Mutating a nanobody against a Lachnospiraceae FMN reductase-like protein

The target was an NADPH-dependent FMN reductase-like domain-containing protein from Lachnospiraceae: MNIIVSFSGRCGGNCDAIAKYISSGDDCLLFMRELSTQPCANCSYECMSGPCKYRDDGTYAFFEKLSLADKIFFIIPMYCGNPSALYFIMNERCQDYFMQNQSQYENITKKLYIIAVYGNADEYPDFLNLFARQYDFKNAKEHILGLERHKYKQKMKDFLLDAEDVKVKLNIFTGKSKTQFPS

The starting binder was a nanobody of 124 residues: QVKLEESGGGLVQAGGSLRLSCAASERLDNIYAVAWFRQAPGAEREFVAVINWKRGSTYYADSVKGRFTISRDNAKVTVYLQMNNLKREDTAVYFCAVSYDLDNLLRPERYDYWGQGTQVTVSS

Co-folded model of the target and the binder:
Amino acid sequence: MNIIVSFSGRCGGNCDAIAKYISSGDDCLLFMRELSTQPCANCSYECMSGPCKYRDDGTYAFFEKLSLADKIFFIIPMYCGNPSALYFIMNERCQDYFMQNQSQYENITKKLYIIAVYGNADEYPDFLNLFARQYDFKNAKEHILGLERHKYKQKMKDFLLDAEDVKVKLNIFTGKSKTQFPS
Amino acid sequence: QVKLEESGGGLVQAGGSLRLSCAASERLDNIYAVAWFRQAPGAEREFVAVINWKRGSTYYADSVKGRFTISRDNAKVTVYLQMNNLKREDTAVYFCAVSYDLDNLLRPERYDYWGQGTQVTVSS
Repeated sequence: MNIIVSFSGRCGGNCDAIAKYISSGDDCLLFMRELSTQPCANCSYECMSGPCKYRDDGTYAFFEKLSLADKIFFIIPMYCGNPSALYFIMNERCQDYFMQNQSQYENITKKLYIIAVYGNADEYPDFLNLFARQYDFKNAKEHILGLERHKYKQKMKDFLLDAEDVKVKLNIFTGKSKTQFPS
Repeated sequence: QVKLEESGGGLVQAGGSLRLSCAASERLDNIYAVAWFRQAPGAEREFVAVINWKRGSTYYADSVKGRFTISRDNAKVTVYLQMNNLKREDTAVYFCAVSYDLDNLLRPERYDYWGQGTQVTVSS
């Protein structure tokens, strides 16, 4: 069972469409905007000696689901060279959940794959390396796929999935269809 | 410098089967993908199928989907194209090619190294 997460704040855009496209009937499809996630905020540092003050929000259940997946796909819209706010809200809560279990975090990041969606990268050609640093990906090309909208169309209303090259990239990157070896 | 050698082409009756092989001269550890293209006389090279070398994920042209299967054997450094239910329109020279990245895998000009090609002829 794979887990596919759209980090888009808007319904029905490219990230949601890509998430649906790479999903199969057994996969878990999540929309971060629909999860009750609280950013790290005012507290008395409860996480240093016990559970986070905000432990009853949707964040811990989300991380528990990630632990159970075979593969995890994050589909993240990029703005001005950075991930969406929903990504940062999720990401900053990783410390309080994984602080005392680094091996669980490492097991999740080994099966984590990033699909970044953005307009163009002309001013910041290596900006997706932020994910390689964050998750210590040894081979970034195996874990990070960039989908640049301006490469295929100039208008915001066009869908990336209208381009066959995007379908090829997604199928090859995610393993949506695998060939069985002859015996 | 990778050298690619295709084999397994030949003459076959419509409805028959052939298996093409593409053997590489050295390890493909840095190769992202291996593809098959074909070219009929007087036509441009046409994408057939592609496989990711490390994970084995695949993509097929609509014209061959369900009839052709691309596969690889990492130990033998070889990619295969099993072609079933062959049709006259499958007659072409078949080429294998390697790419070091995921970009524009449908476009032949984006592939870094090519084999010499092997002829497949389907008779009625």

Residues are numbered sequentially along each chain, not by an antibody scheme. All structures and changes in binding described here were computed, and none was checked by experiment.

The site centered on a target helix, where hydrophobic V168 and I172 lay among charged E164, D165 and K169, with the target's E142 and K151 nearby. The nanobody surrounded I172 with Y32 from its first binding loop (CDR1), V50, N52, S57 and Y59 from CDR2, and L102 from CDR3. Each candidate was made from the best design so far, called the parent, and compared with it.

The first candidate combined G56Y, S57F and L102T. G56 had only grazed target K178, S57 had hydrogen-bonded to the backbone of target I172, and L102 had rested against target K169 and I172. Predicted affinity worsened sharply. No reliable binding pose emerged, and the blame could not be divided among the mutations.

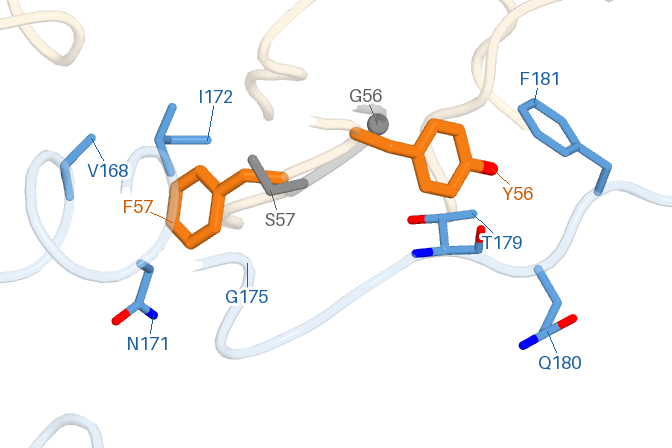
S57F and G56Y are overlaid on the parent's pose near target N171, I172 and G175, with old side chains in gray, new ones in orange and target residues in blue. Throughout, dashed lines are the polar contacts of just the one model drawn; a bond that most other predictions lack is treated as absent in the text.

Next came K54L in CDR2 with L106P in CDR3. K54 had formed a salt bridge with target E142, while L106 had lain against target E164 and V168. The substitutions greatly reduced predicted affinity, leaving no convincing pose. Losing the charge pair or constraining the loop with proline could have been responsible.

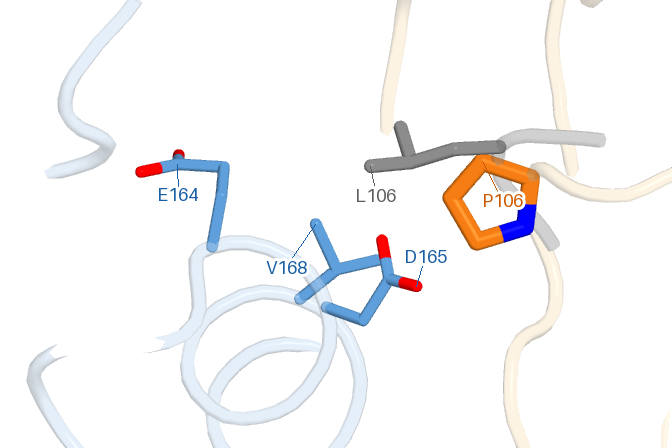
L106P is shown beside target E164, D165 and V168.

L102Q put a polar amide in place of the CDR3 leucine that had touched target K169 and I172. The mutant was expected to bind more avidly than the parent. Q102 hydrogen-bonded to the backbone of target K141 and I144 and packed against L145. The pose shifted, bringing the nanobody's N30 and Y32 to target K141 while breaking the salt bridge from its K54. Glutamine probably helped by pairing with backbone groups, which a leucine side chain cannot do. This candidate became the parent.

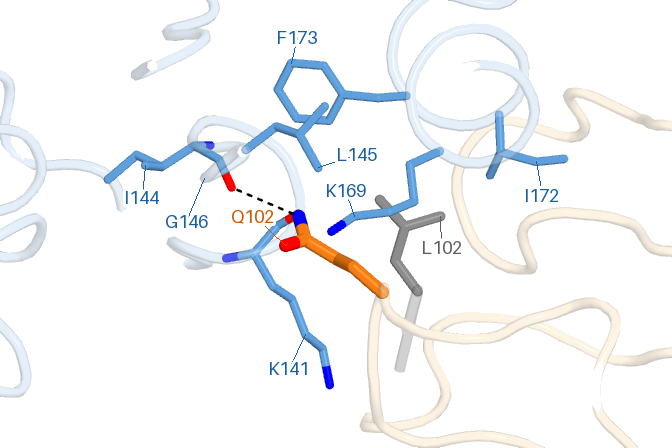
L102Q is shown among target K141, I144, L145, K169 and I172.

R55Y changed a CDR2 arginine that had formed a salt bridge with target E142 and hydrogen bonds to the backbone of E142, I172 and F173. The variant's computed affinity was lower than the parent's. Y55 touched and hydrogen-bonded to target E142 but lost the backbone bonds, and CDR1 lost contacts with target K141. A single hydroxyl was probably a poor substitute for arginine's several hydrogen-bond donors.

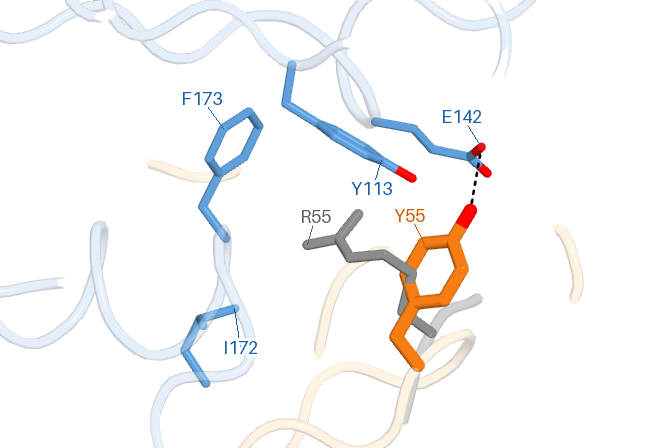
R55Y is shown with target Y113, E142, I172 and F173.

N104L and L105V altered neighbors in CDR3. N104 had bonded through its backbone to target D165, and L105 had covered target V168 and I172. The model suggested that the pair severely hindered recognition of the target. With no dependable pose, it was only a guess that the shorter valine fell short of the helix.

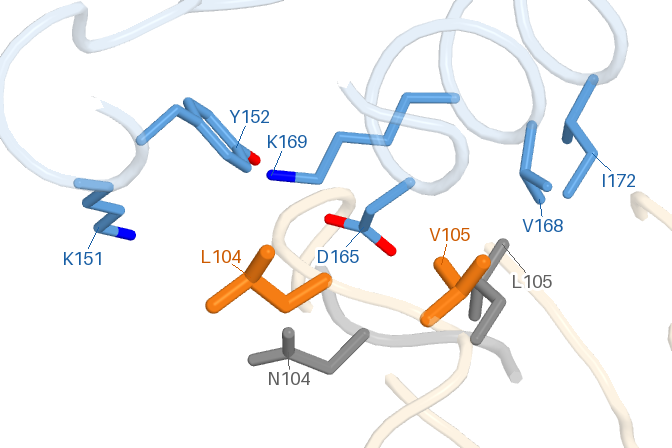
N104L and L105V are shown near target D165, V168 and I172.

D103S and L106F also lay in CDR3, where D103 had made salt bridges to target K151 and K169, and L106 had contacted target E164 and V168. The prediction was a much worse binder, which could not be placed with confidence. Removing the acid between two lysines was a plausible cause, though the bulkier phenylalanine may have contributed.

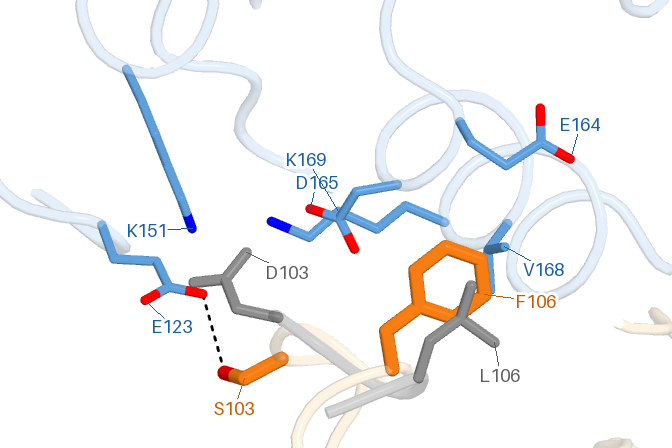
D103S and L106F are shown with target K151, E164, V168 and K169.

N30L replaced a CDR1 asparagine whose backbone had hydrogen-bonded to target K141. Predicted affinity worsened. L30 kept the same bond, so the contacts did not explain the decline.

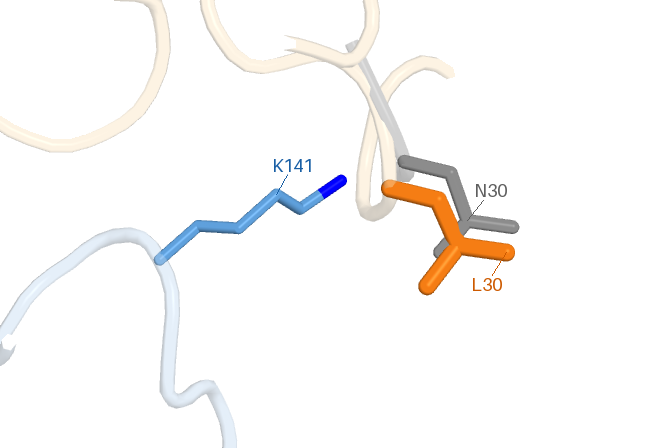
N30L is shown next to target K141.

K54Y exchanged the CDR2 lysine that still leaned on target E142. The substitution reduced modelled affinity. Y54 kept that contact and added packing and a hydrogen bond with target N139, but the nanobody's Y32, N52 and R55 each lost an interaction with target E142, and R55 approached the like-charged target K71. In this parent, the rearrangement may have cost more than the ring gained.

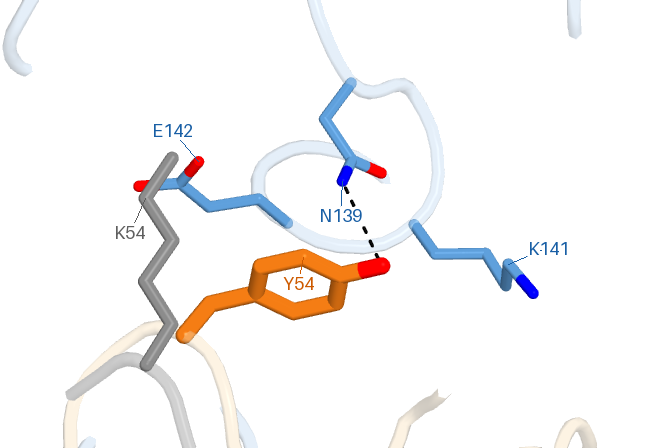
K54Y is shown with target N139, K141 and E142.

Y32D, R55W and D103S spanned all three loops. Y32 had touched target K141, E142 and I172, R55 had held target E142 and nearby backbone, and D103 had bridged target K151 and K169. The mutant was expected to bind far less avidly than the parent. It had no trustworthy pose, perhaps because aromatic packing and salt bridges were removed together.

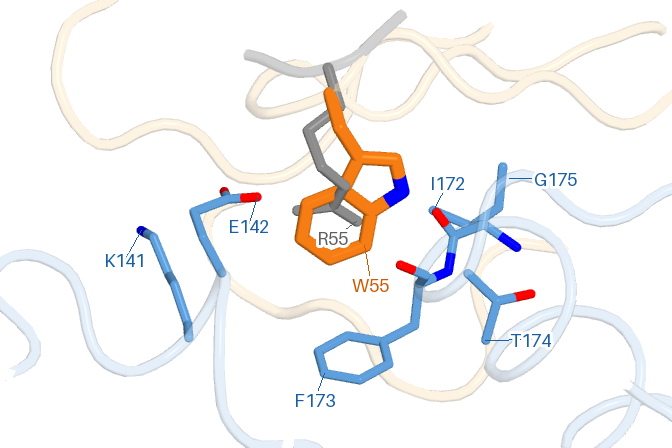
R55W is overlaid on the parent's pose near target E142, I172 and F173.

Another candidate carried Y32F, D103G and N104G. These took the hydroxyl from the ring beside target K141, the acid from between target K151 and K169, and the side chain from the residue whose backbone met target D165. Computed affinity was far lower than the parent's, and the pose was unresolved. Adjacent glycines may have loosened CDR3, compounding the lost charge.

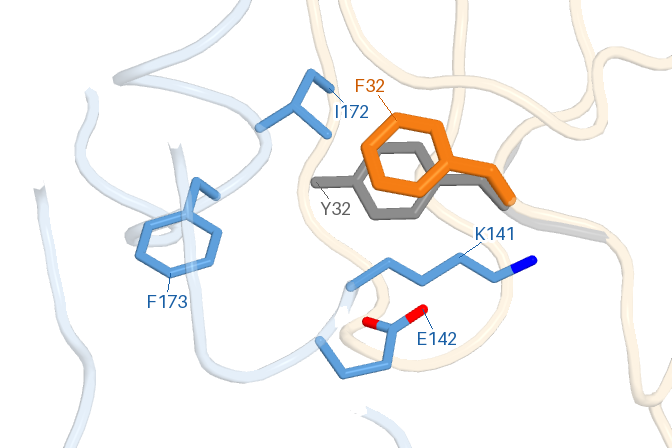
Y32F is overlaid on the parent's pose beside target K141, E142 and I172.

K54Y returned alongside S57I and Y100R. K54 had touched target E142, S57 had bonded to the backbone of target I172, and Y100 in CDR3 had used its own backbone to bond to target K141. The model suggested that the combination enhanced recognition. Y54 and R100 kept their predecessors' contacts, while I57 gave up the hydrogen bond and nestled against target I172 and G175. The nanobody's R55 lost some backbone bonds, and its Y32 left target I172. Since K54Y alone had been unfavorable, hydrophobic packing by I57 was a likely contributor, although this candidate did not isolate it. All three mutations were carried forward.

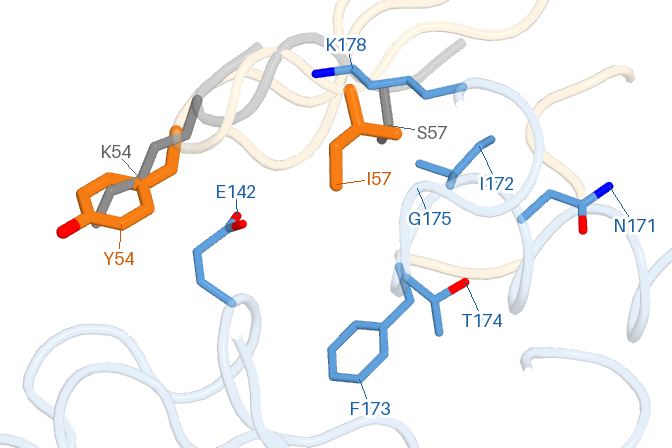
S57I and K54Y are shown with target E142, I172 and G175.

I31R, R55Y and I57A followed. I31 in CDR1 had just brushed target E142, R55 had engaged target Y113, E142 and F173, and I57 had covered target I172 and G175. The result was predicted to be a much worse binder, with no credible pose. Losing the arginine and trimming the isoleucine may both have weakened CDR2's hold.

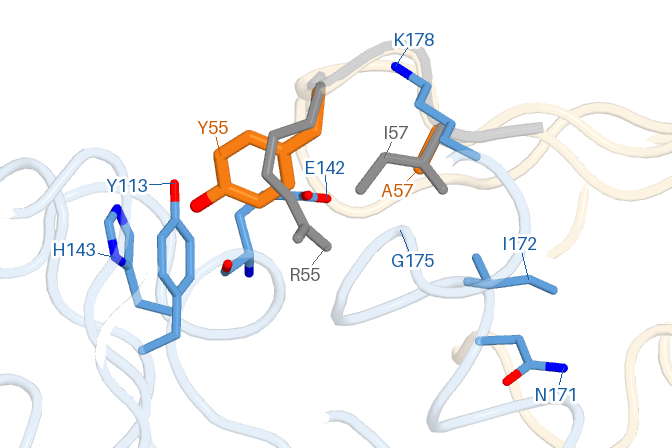
R55Y and I57A are overlaid on the parent's pose near target Y113, E142, I172 and G175.

Y54E, R55H and D103F changed two residues that had contacted target E142, plus the aspartate paired with target K151 and K169. Predicted affinity fell steeply, and no pose was reliable. Charge offered a possible explanation, since the mutations put an acid near target E142 and deprived the lysines of their partner.

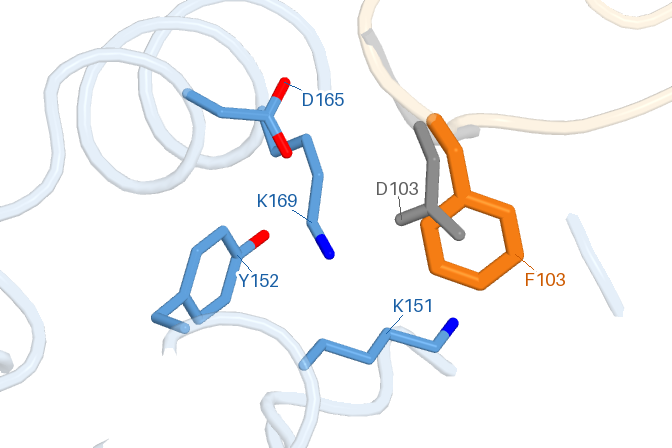
D103F is overlaid on the parent's pose among target K151, Y152, D165 and K169.

I57S restored the original serine where isoleucine had packed against target I172 and G175. The substitution reduced predicted affinity. S57 regained its bond to the backbone of target I172 but lost the packing, and several nanobody contacts with target E142 disappeared. This reversal suggested that nonpolar bulk was worth more here than the hydrogen bond.

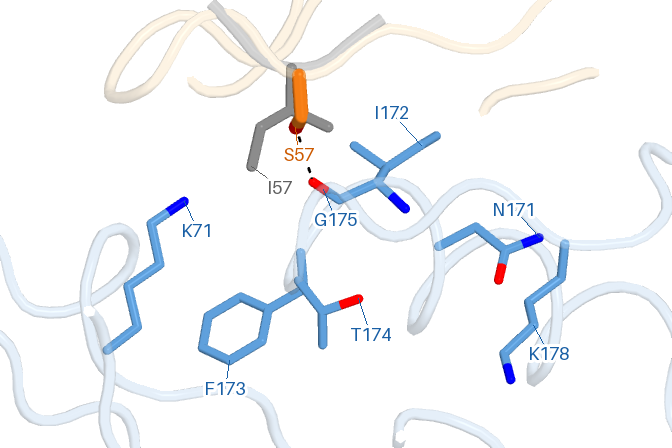
I57S is shown with target I172, T174 and G175.

D103I changed only the aspartate that had bridged target K151 and K169 while sitting near the like-charged target D165. The mutant was expected to bind far less avidly than the parent and could not be confidently positioned. The salt bridges apparently mattered more than any repulsion from target D165.

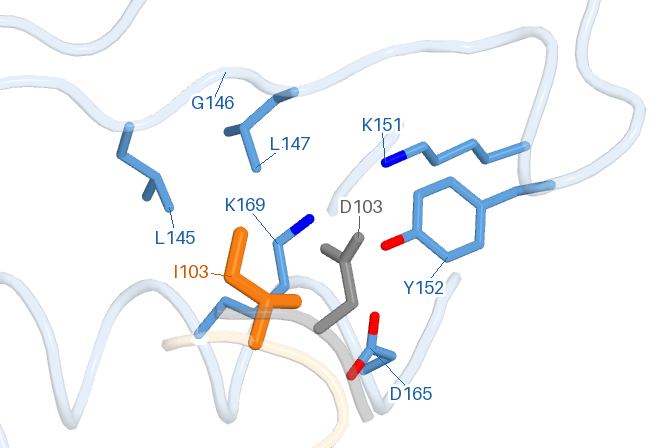
D103I is overlaid on the parent's pose near target K151, D165 and K169.

Y54F was paired with N104Y. Y54 had rested on target E142, and N104 had offered only its backbone bond to target D165. The variant's computed affinity was higher than the parent's. Y104 kept that bond and packed against target K151, Y152 and D165, while F54 touched target N139 and E142. The nanobody's N52 switched its hydrogen bond from target E142 to the backbone of I172, and its R55 lost the E142 salt bridge and approached target K71. The added aromatic surface at 104 may have outweighed the losses, but neither mutation was tested alone. Both were kept.

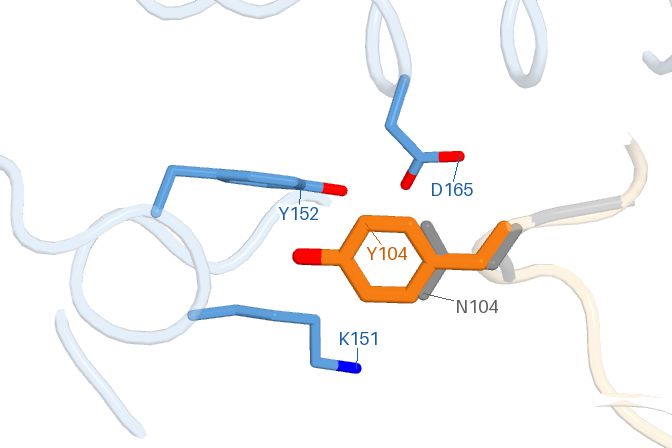
N104Y is shown with target K151, Y152 and D165.

The best design overall carried K54F, S57I, Y100R, L102Q and N104Y, and was predicted to bind far better than the starting nanobody: QVKLEESGGGLVQAGGSLRLSCAASERLDNIYAVAWFRQAPGAEREFVAVINWFRGITYYADSVKGRFTISRDNAKVTVYLQMNNLKREDTAVYFCAVSRDQDYLLRPERYDYWGQGTQVTVSS

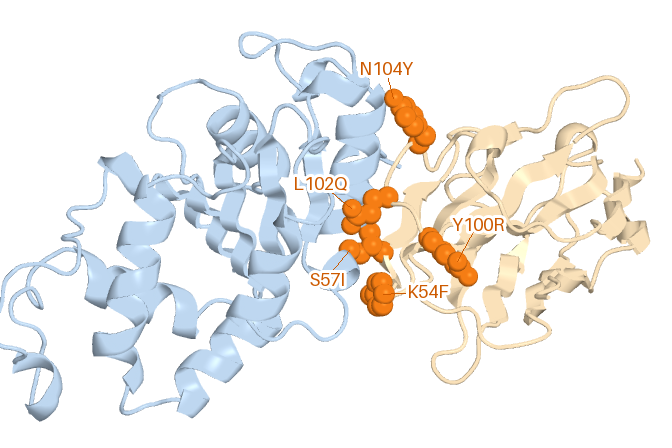
The final complex is shown with the target in pale blue, the nanobody in pale orange and the side chains that differ from the start as orange spheres.

Against this target, the predictions favored a CDR3 with glutamine at 102 to bond to the backbone of target K141 and I144, and aspartate at 103 between target K151 and K169. In CDR2 they favored arginine at 55, reaching the backbone of target F173, and isoleucine over serine at 57, against target I172 and G175. The nanobody's V50, Y59, L105 and L106 completed the cover over target V168 and I172. Phenylalanine at 54 and tyrosine at 104 were supported only as a pair, and arginine at 100 only in combination.

The predictions argued most strongly against replacing the nanobody's D103, since every candidate that did so fared far worse. They also disfavored aromatic replacements for its R55, leucine at 30 and, on weaker evidence from combined mutations, changes to L105 or L106. A new hydrogen bond was not enough in itself, as K54Y alone and I57S each gained one and still lowered predicted affinity.